The nanobody in this run covered the active-site face of the thiol reductase thioredoxin from Methanofollis aquaemaris, from the exposed tryptophan beside the catalytic cysteines to a neighbouring, largely hydrophobic patch. Nothing was measured: all structures were modelled, and each effect came from comparing predicted interfaces.

Target: MARLVLIDFYSEWCGPCREQTAAVDEVTGRLGDRVEVQKVDVAERRDLVSAYRLTTVPTIVIEMDGKVVKRLERPVDAETLESLLNSLADDHET

Starting nanobody: QVQLVESGGGLVQAGGSLRLSCAASGSNFSSLDIGWYRQAPGKQRELVAAIYSDGSTRYADSVKGRFTLSRDNAKNTVYLQMNSLKPEDTAVYYCNVIRRAFYWGQGTQVTVSS

Structure prediction before any mutation:
């Protein structure tokens, strides 16, 4: 029953953000309904910047049942991200 | 941690020119991607020009051909040359690190009178 949510925080005209989002799209295409993806433009959502205490983009926050379980403040490739998401999903299966 | 300070704003007639400066302190400036943003009263802040660490630039369509970015890494400064200014360019102008554009300085006011 654990709900896995990936939040992809990005900014306009940020090259590393574009690369990170591409990796997110690749992985979530393979994982399907196992992960919900939210893409957040930090210029439009200052409330979320403050709530998550963001210091840089790209930042990925992974939540399970509404609680942060992982924060990635450096870009990761698709392979690394998929391994992480699979591990989190497997650890919380009932 | 880097601090950026904007300067060079002022009052100018339409068709005029201004050069804005974005001075950085406290960081390795040459590795930063710097953006210039503007915010007119009652409007959202918009990104209008960017200069990347590799030296490449990008401009919003509304300013392309009129605004030119340059950087002087020895002085830790980015310059925004604004030519052929229009009343629509009136705004507070801010610079920021694109990857960390969350907190803003006071900006510099540019006012273009018709």
């Amino acid at each position: 029953m654990a709900r896995l949510v990936l939040i992809d925080f990005y900014s306009e005209w940020c090259g590393p953000c574009r690369e990170q989002t591409a990796a997110v799209d690749e992985v979530t295409g393979r994982l399907g309904d196992r992960v919900e993806v939210q893409k957040v433009d930090v210029a439009e959502r200052r409330d979320l910047v403050s709530a998550y205490r963001l210091t840089t983009v790209p930042t990925i926050v992974i939540e399970m049942d509404g609680k942060v379980v992982k924060r990635l403040e450096r870009p990761v490739d698709a392979e690394t991200l998929e391994s992480l998401l699979n591990s989190l999903a497997d650890d919380h299966e009932t | 941690q880097v601090q950026l300070v904007e300067s060079g704003g002022g009052l100018v007639q339409a068709g005029g020119s201004l050069r804005l400066s974005c001075a950085a302190s406290g960081s390795n400036f040459s590795s930063l991607d710097i953006g210039w943003y503007r915010q007119a009263p009652g409007k959202q802040r918009e990104l209008v020009a960017a200069i990347y660490s590799d030296g490449s630039t990008r401009y919003a369509d509304s300013v392309k051909g009129r605004f030119t970015l340059s950087r002087d890494n020895a002085k830790n400064t980015v310059y925004l040359q604004m030519n052929s200014l229009k009343p629509e360019d009136t705004a507070v102008y801010y610079c920021n690190v694109i990857r960390r554009a969350f907190y803003w300085g006071q900006g510099t006011q540019v006012t273009v009178s018709s």

Numbering runs sequentially along each chain. Mutated residues are the binder's, and the residues they contact are the target's. Initially, the binder's framework and CDR2 surrounded target W13, while CDR3 reached C14, V42, V49 and the L54–V57 loop. Each round modified the best design so far, called the reference.

Round 1 combined Y52V and R58F in CDR2. Y52 had hydrogen-bonded to the W13 backbone, and R58 had packed against W13 near the like-charged R18. The variant underperformed badly in silico. It had no reliable pose, perhaps because the tryptophan's surroundings were disturbed, though neither mutation could be blamed alone.

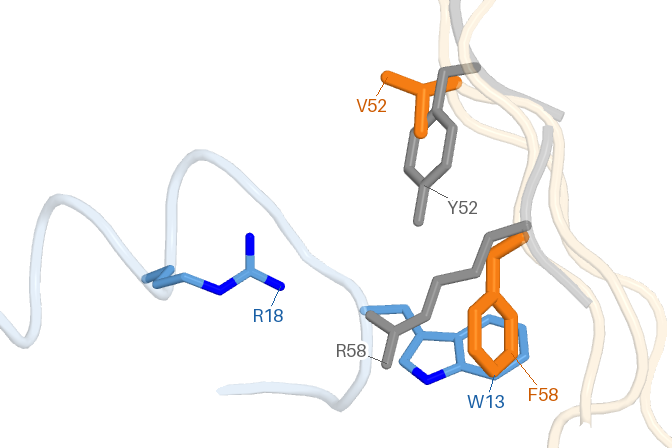
Y52V and R58F overlaid on the earlier pose near W13 and R18, with old side chains gray, new ones orange and target residues blue. Here and below, any dashes link polar atoms that lie close in one sampled model; a bond that most other predictions lack is treated as absent in the text.

Round 2 tried R99S in CDR3, where arginine had packed on V57 and bonded to its backbone through both main chain and side chain. The predicted effect was neutral, and the reference stayed. Serine kept the main-chain bond and added one to T56, suggesting that the backbone did the main work here.

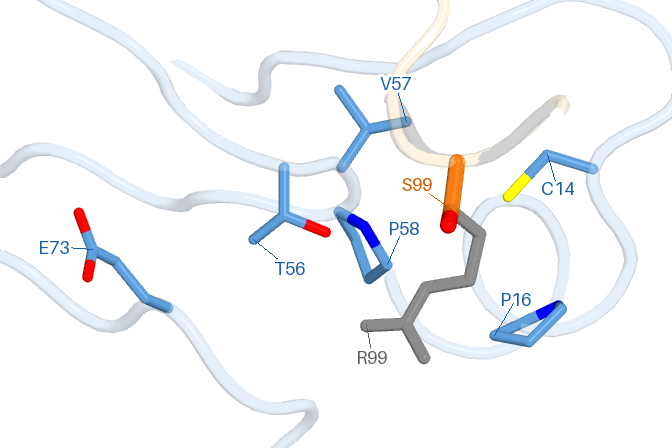
R99S beside target C14, P16, T56 and V57.

In round 3, F102V shrank a CDR3 ring that had touched V42, V49 and L54 through V57. This design outperformed the start in silico and became the reference. V102 touched only T55, but binder A101 now reached V42, R99 reached P16, and framework Q44 met target E44. Removing the ring probably let the loop settle closer.

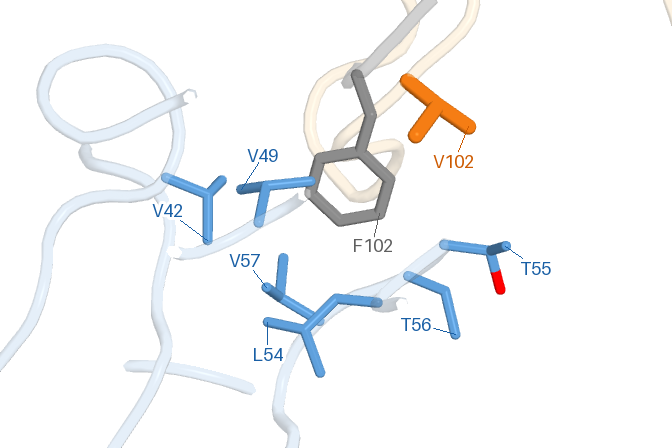
F102V with target V42, V49 and L54–V57.

Round 4 introduced A101L. The alanine had contacted V42, V49 and T55, pairing with the T55 backbone. The predicted effect was strongly positive, and the mutation was kept. Leucine preserved that pairing and packed against V42, L54, T55 and T56, probably filling the hydrophobic patch more fully. Elsewhere, binder R58 gained a salt bridge to E12 and binder R45 a backbone bond to R46, while contacts with S11 and E44 lapsed.

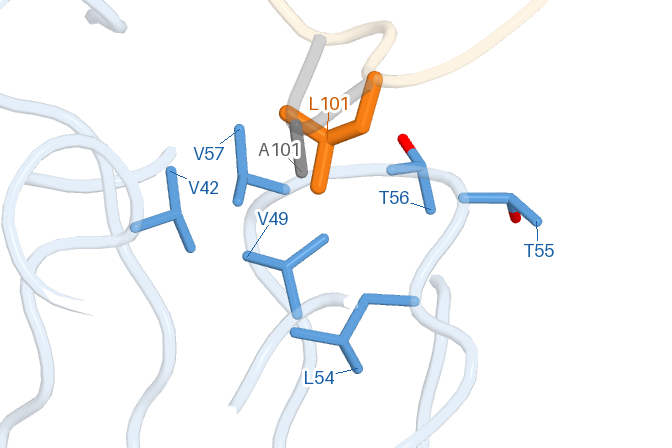
A101L among target V42, V49 and L54–V57.

Round 5 tested I98K at a CDR3 residue that had rested on C14. It underperformed the reference by a wide margin in silico. Lysine instead packed on W13 and bonded to the E12 and W13 backbones, while binder Y52 and R45 lost their hydrogen bonds. The cysteine likely favored a nonpolar neighbour over a charge.

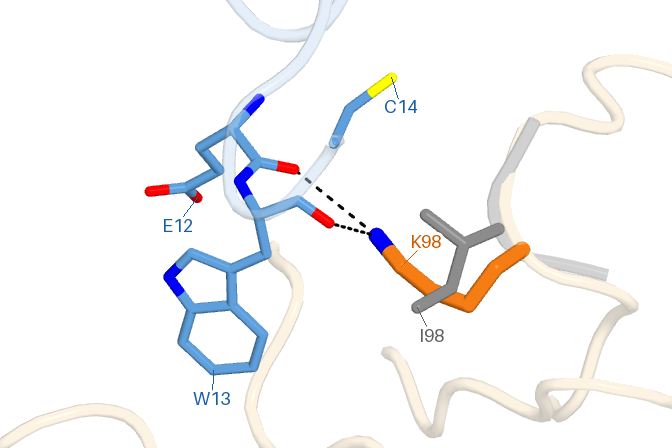
I98K near target E12, W13 and C14.

Round 6 made R99F, replacing an arginine that by then touched P16 and bonded to T56 and V57. The predicted effect was strongly negative. Phenylalanine kept both main-chain bonds and packed on V57, but lost P16. The contacts hardly explained so large a drop, although a rigid ring may have fitted worse than a flexible chain.

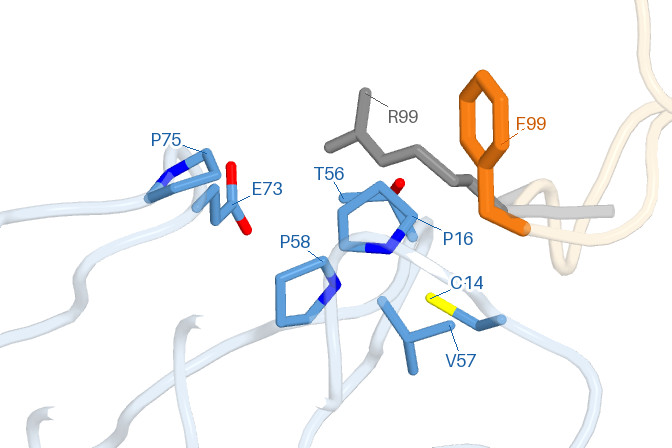
R99F with target C14, P16, T56 and V57.

Round 7 paired R58N with I98A. R58 had packed on E12 and W13 and formed the E12 salt bridge, and I98 had covered C14. In silico, the pair heavily underperformed. Asparagine retained only W13, alanine made no lasting contact, and the bond to R46 disappeared. Losses on either side of the tryptophan could have contributed.

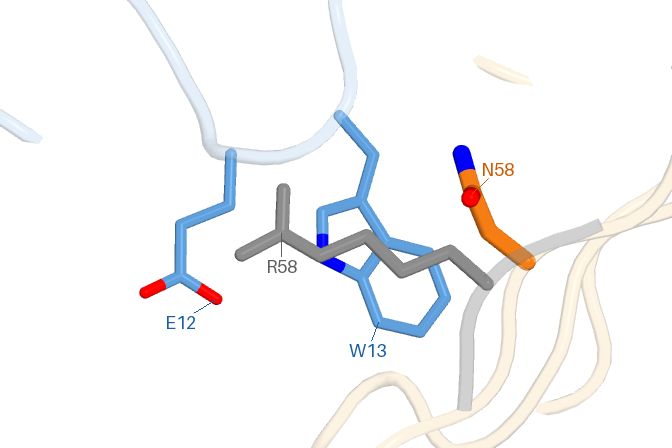
R58N beside target E12 and W13.

In round 8, R99Q came with L101S. R99 had engaged P16, T56 and V57, while L101 had filled the patch between V42 and the L54–T56 stretch. Their predicted effect was sharply negative. The model found no dependable binding mode, so the two contributions could not be separated.

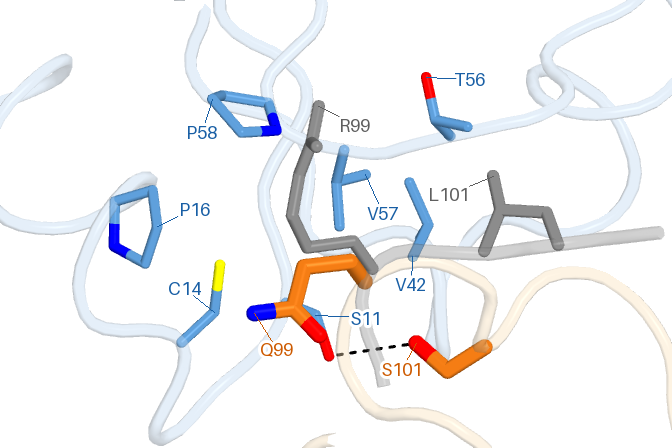
R99Q and L101S near target P16, V42, T56 and V57.

Round 9 applied L101S alone, removing the same leucine from V42, L54, T55 and T56. This too underperformed severely in silico. Again there was no trustworthy pose, so this mutation sufficed to unsettle the modelled complex. A small polar side chain presumably could not anchor CDR3 in the hydrophobic patch.

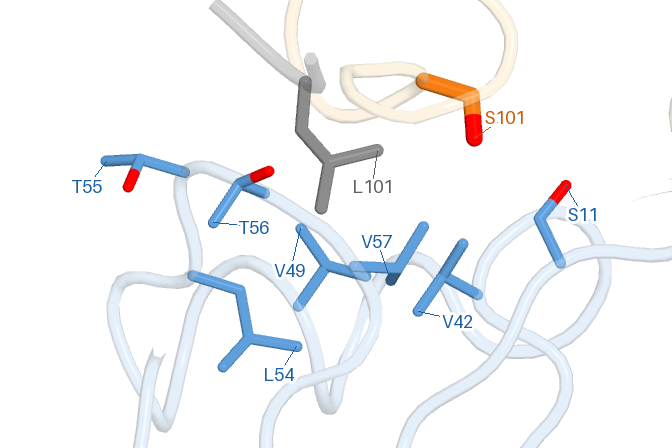
L101S with target V42, V49 and L54–V57.

Round 10 joined Y52L, at the tyrosine bonded to the W13 backbone, with R58N, at the arginine contacting E12 and W13. The predicted effect was negative. Leucine only grazed W13, and asparagine packed on it without reaching E12. Losing both polar interactions may have loosened CDR2.

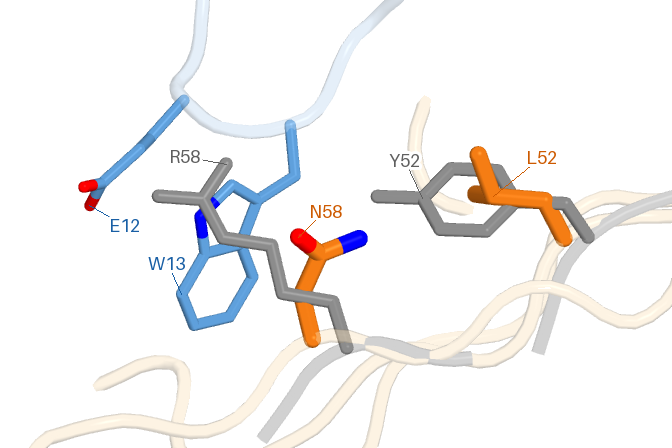
Y52L and R58N by target E12 and W13.

Round 11 brought together Y59R and R99G. Y59, in CDR2, had only brushed W13, whereas R99 had contacted P16, T56 and V57. The variant outperformed the reference in silico and replaced it. R59 remained peripheral, G99 kept both main-chain bonds, and R58 lost its E12 salt bridge. The contacts did not explain the gain. Glycine may have eased the loop's fit, but neither mutation was tested alone.

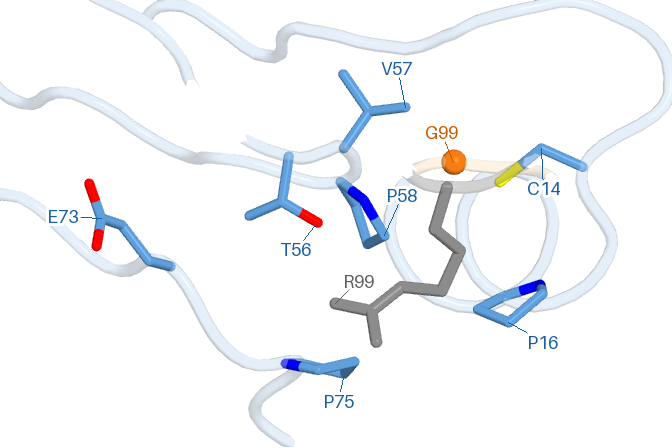
R99G alongside target C14, P16, T56 and V57.

Round 12 tried G99Q and L101H. G99 had bonded to T56 and V57, and L101 had packed on V42 and L54–T56. A large negative effect was predicted. The main-chain bonds survived and binder R58 regained its salt bridge, but histidine traded L54 for V57. A polar ring in the patch or crowding at position 99 could have been responsible.

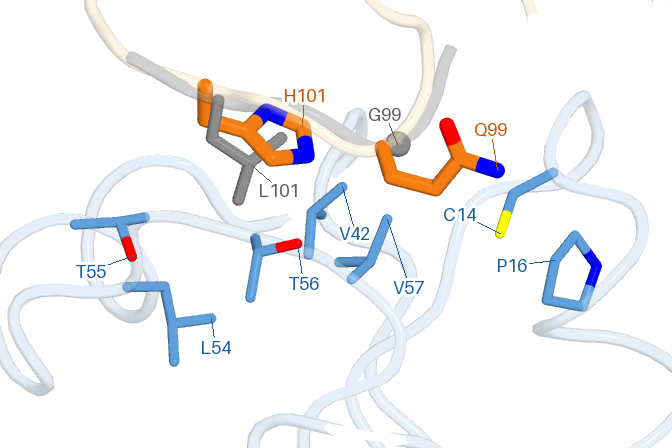
G99Q and L101H with target P16, V42 and L54–V57.

Round 13 combined R58G, at the arginine lying on W13, with L101F, at the leucine on V42 and L54–T56. The design underperformed greatly in silico. Glycine almost lost W13, while phenylalanine extended its contacts to V49 and V57. Either the exposed tryptophan or an oversized ring might have outweighed that extra packing.

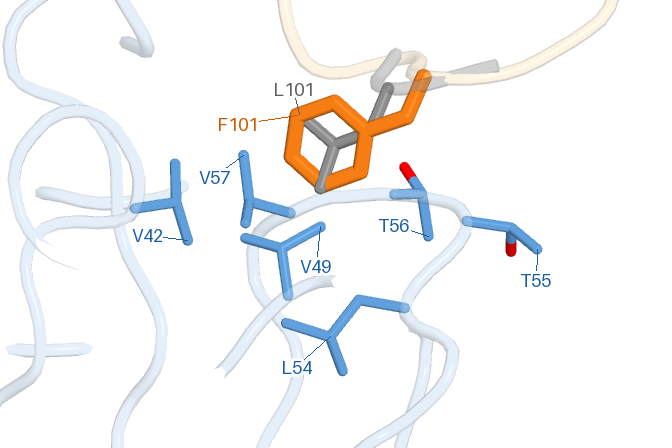
L101F among target V42, V49 and L54–V57.

Round 14 made R58N and L101P. R58 had covered W13, and L101 had both filled the patch and paired with the T55 backbone. The predicted effect was heavily negative, and no convincing pose emerged. Proline lacks an amide hydrogen and restricts the backbone, which could have disrupted the pairing, though R58N may have shared the blame.

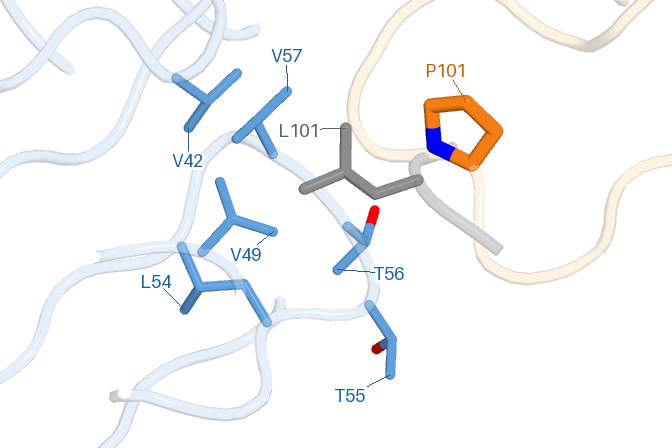
L101P overlaid on the earlier pose with target V42, V49 and L54–V57.

In round 15, Y52E replaced the tyrosine bonded to the W13 backbone. The variant performed on a par with the reference in silico and was not adopted. Glutamate formed a salt bridge with R18 instead, apparently an even exchange of polar contacts.

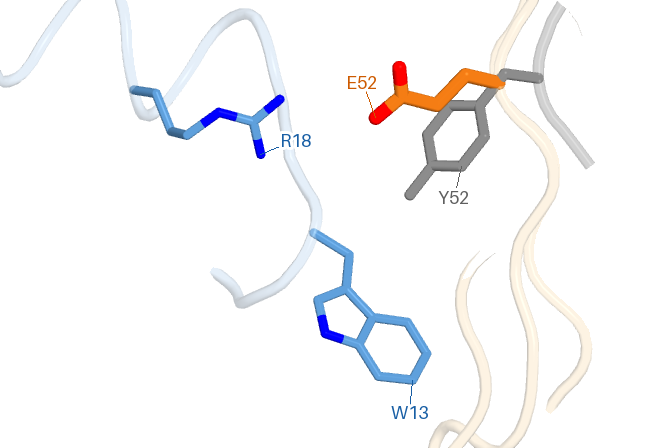
Y52E near target W13 and R18.

Round 16 tested R58K, where arginine had lain against W13 close to R18. The predicted effect was negligible, leaving the reference unchanged. Lysine kept both the packing and the nearby like charge, suggesting that either long side chain could cover the tryptophan.

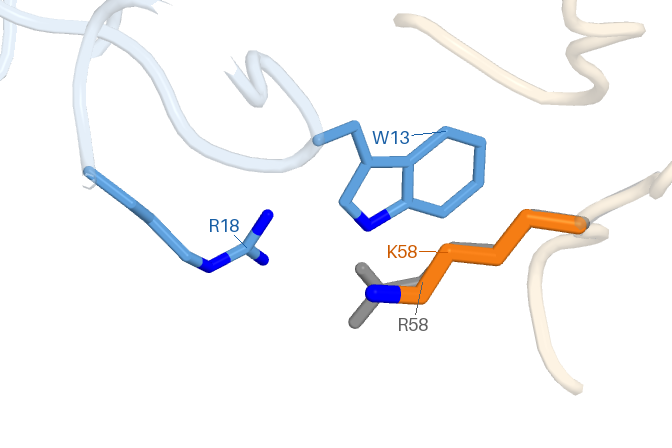
R58K near target W13 and R18.

Round 17 introduced R100S at a CDR3 arginine that had only skimmed T55. It underperformed in silico. Serine made the same marginal contact, so the interface offered no explanation, though loop shape or overall charge may have mattered.

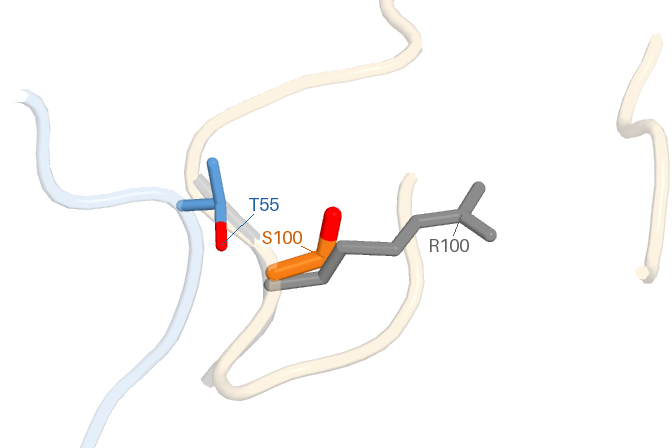
R100S beside target T55.

The best design was the one from round 11, carrying Y59R, R99G, A101L and F102V. It far outperformed the start in silico, with a confidently predicted interface.

Final nanobody: QVQLVESGGGLVQAGGSLRLSCAASGSNFSSLDIGWYRQAPGKQRELVAAIYSDGSTRRADSVKGRFTLSRDNAKNTVYLQMNSLKPEDTAVYYCNVIGRLVYWGQGTQVTVSS

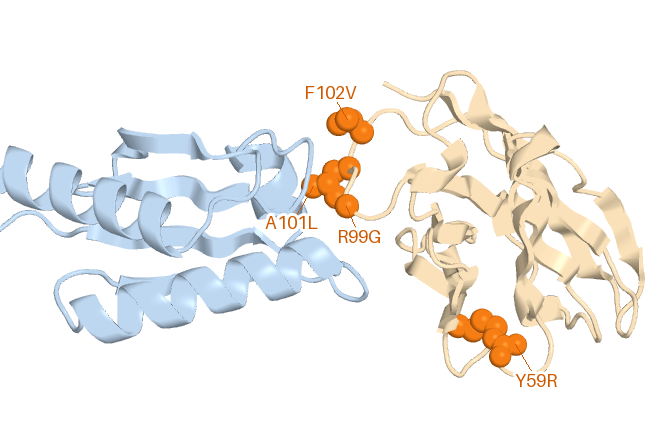
The final complex, with the target pale blue, the binder pale orange and the mutated side chains as orange spheres.

For this target, the predictions favored a CDR3 whose backbone bonded to target T55–V57 through binder positions 99 and 101. Leucine at 101 suited the patch around target V42 and L54, with valine preferred to phenylalanine at 102. Position 99 needed little or no side chain, while isoleucine at 98 covered target C14. Around target W13, the favored arrangement was packing from binder L47, A50 and a long arginine or lysine at 58, with tyrosine or glutamate at 52 supplying a polar contact. In the framework, binder Q44 and R45 bonded to target R46.

The predictions argued against lysine at 98, phenylalanine at 99, and serine at 100 or 101. Histidine, phenylalanine and proline at 101, and shorter side chains at 58, also fared poorly, but were seen only alongside other mutations.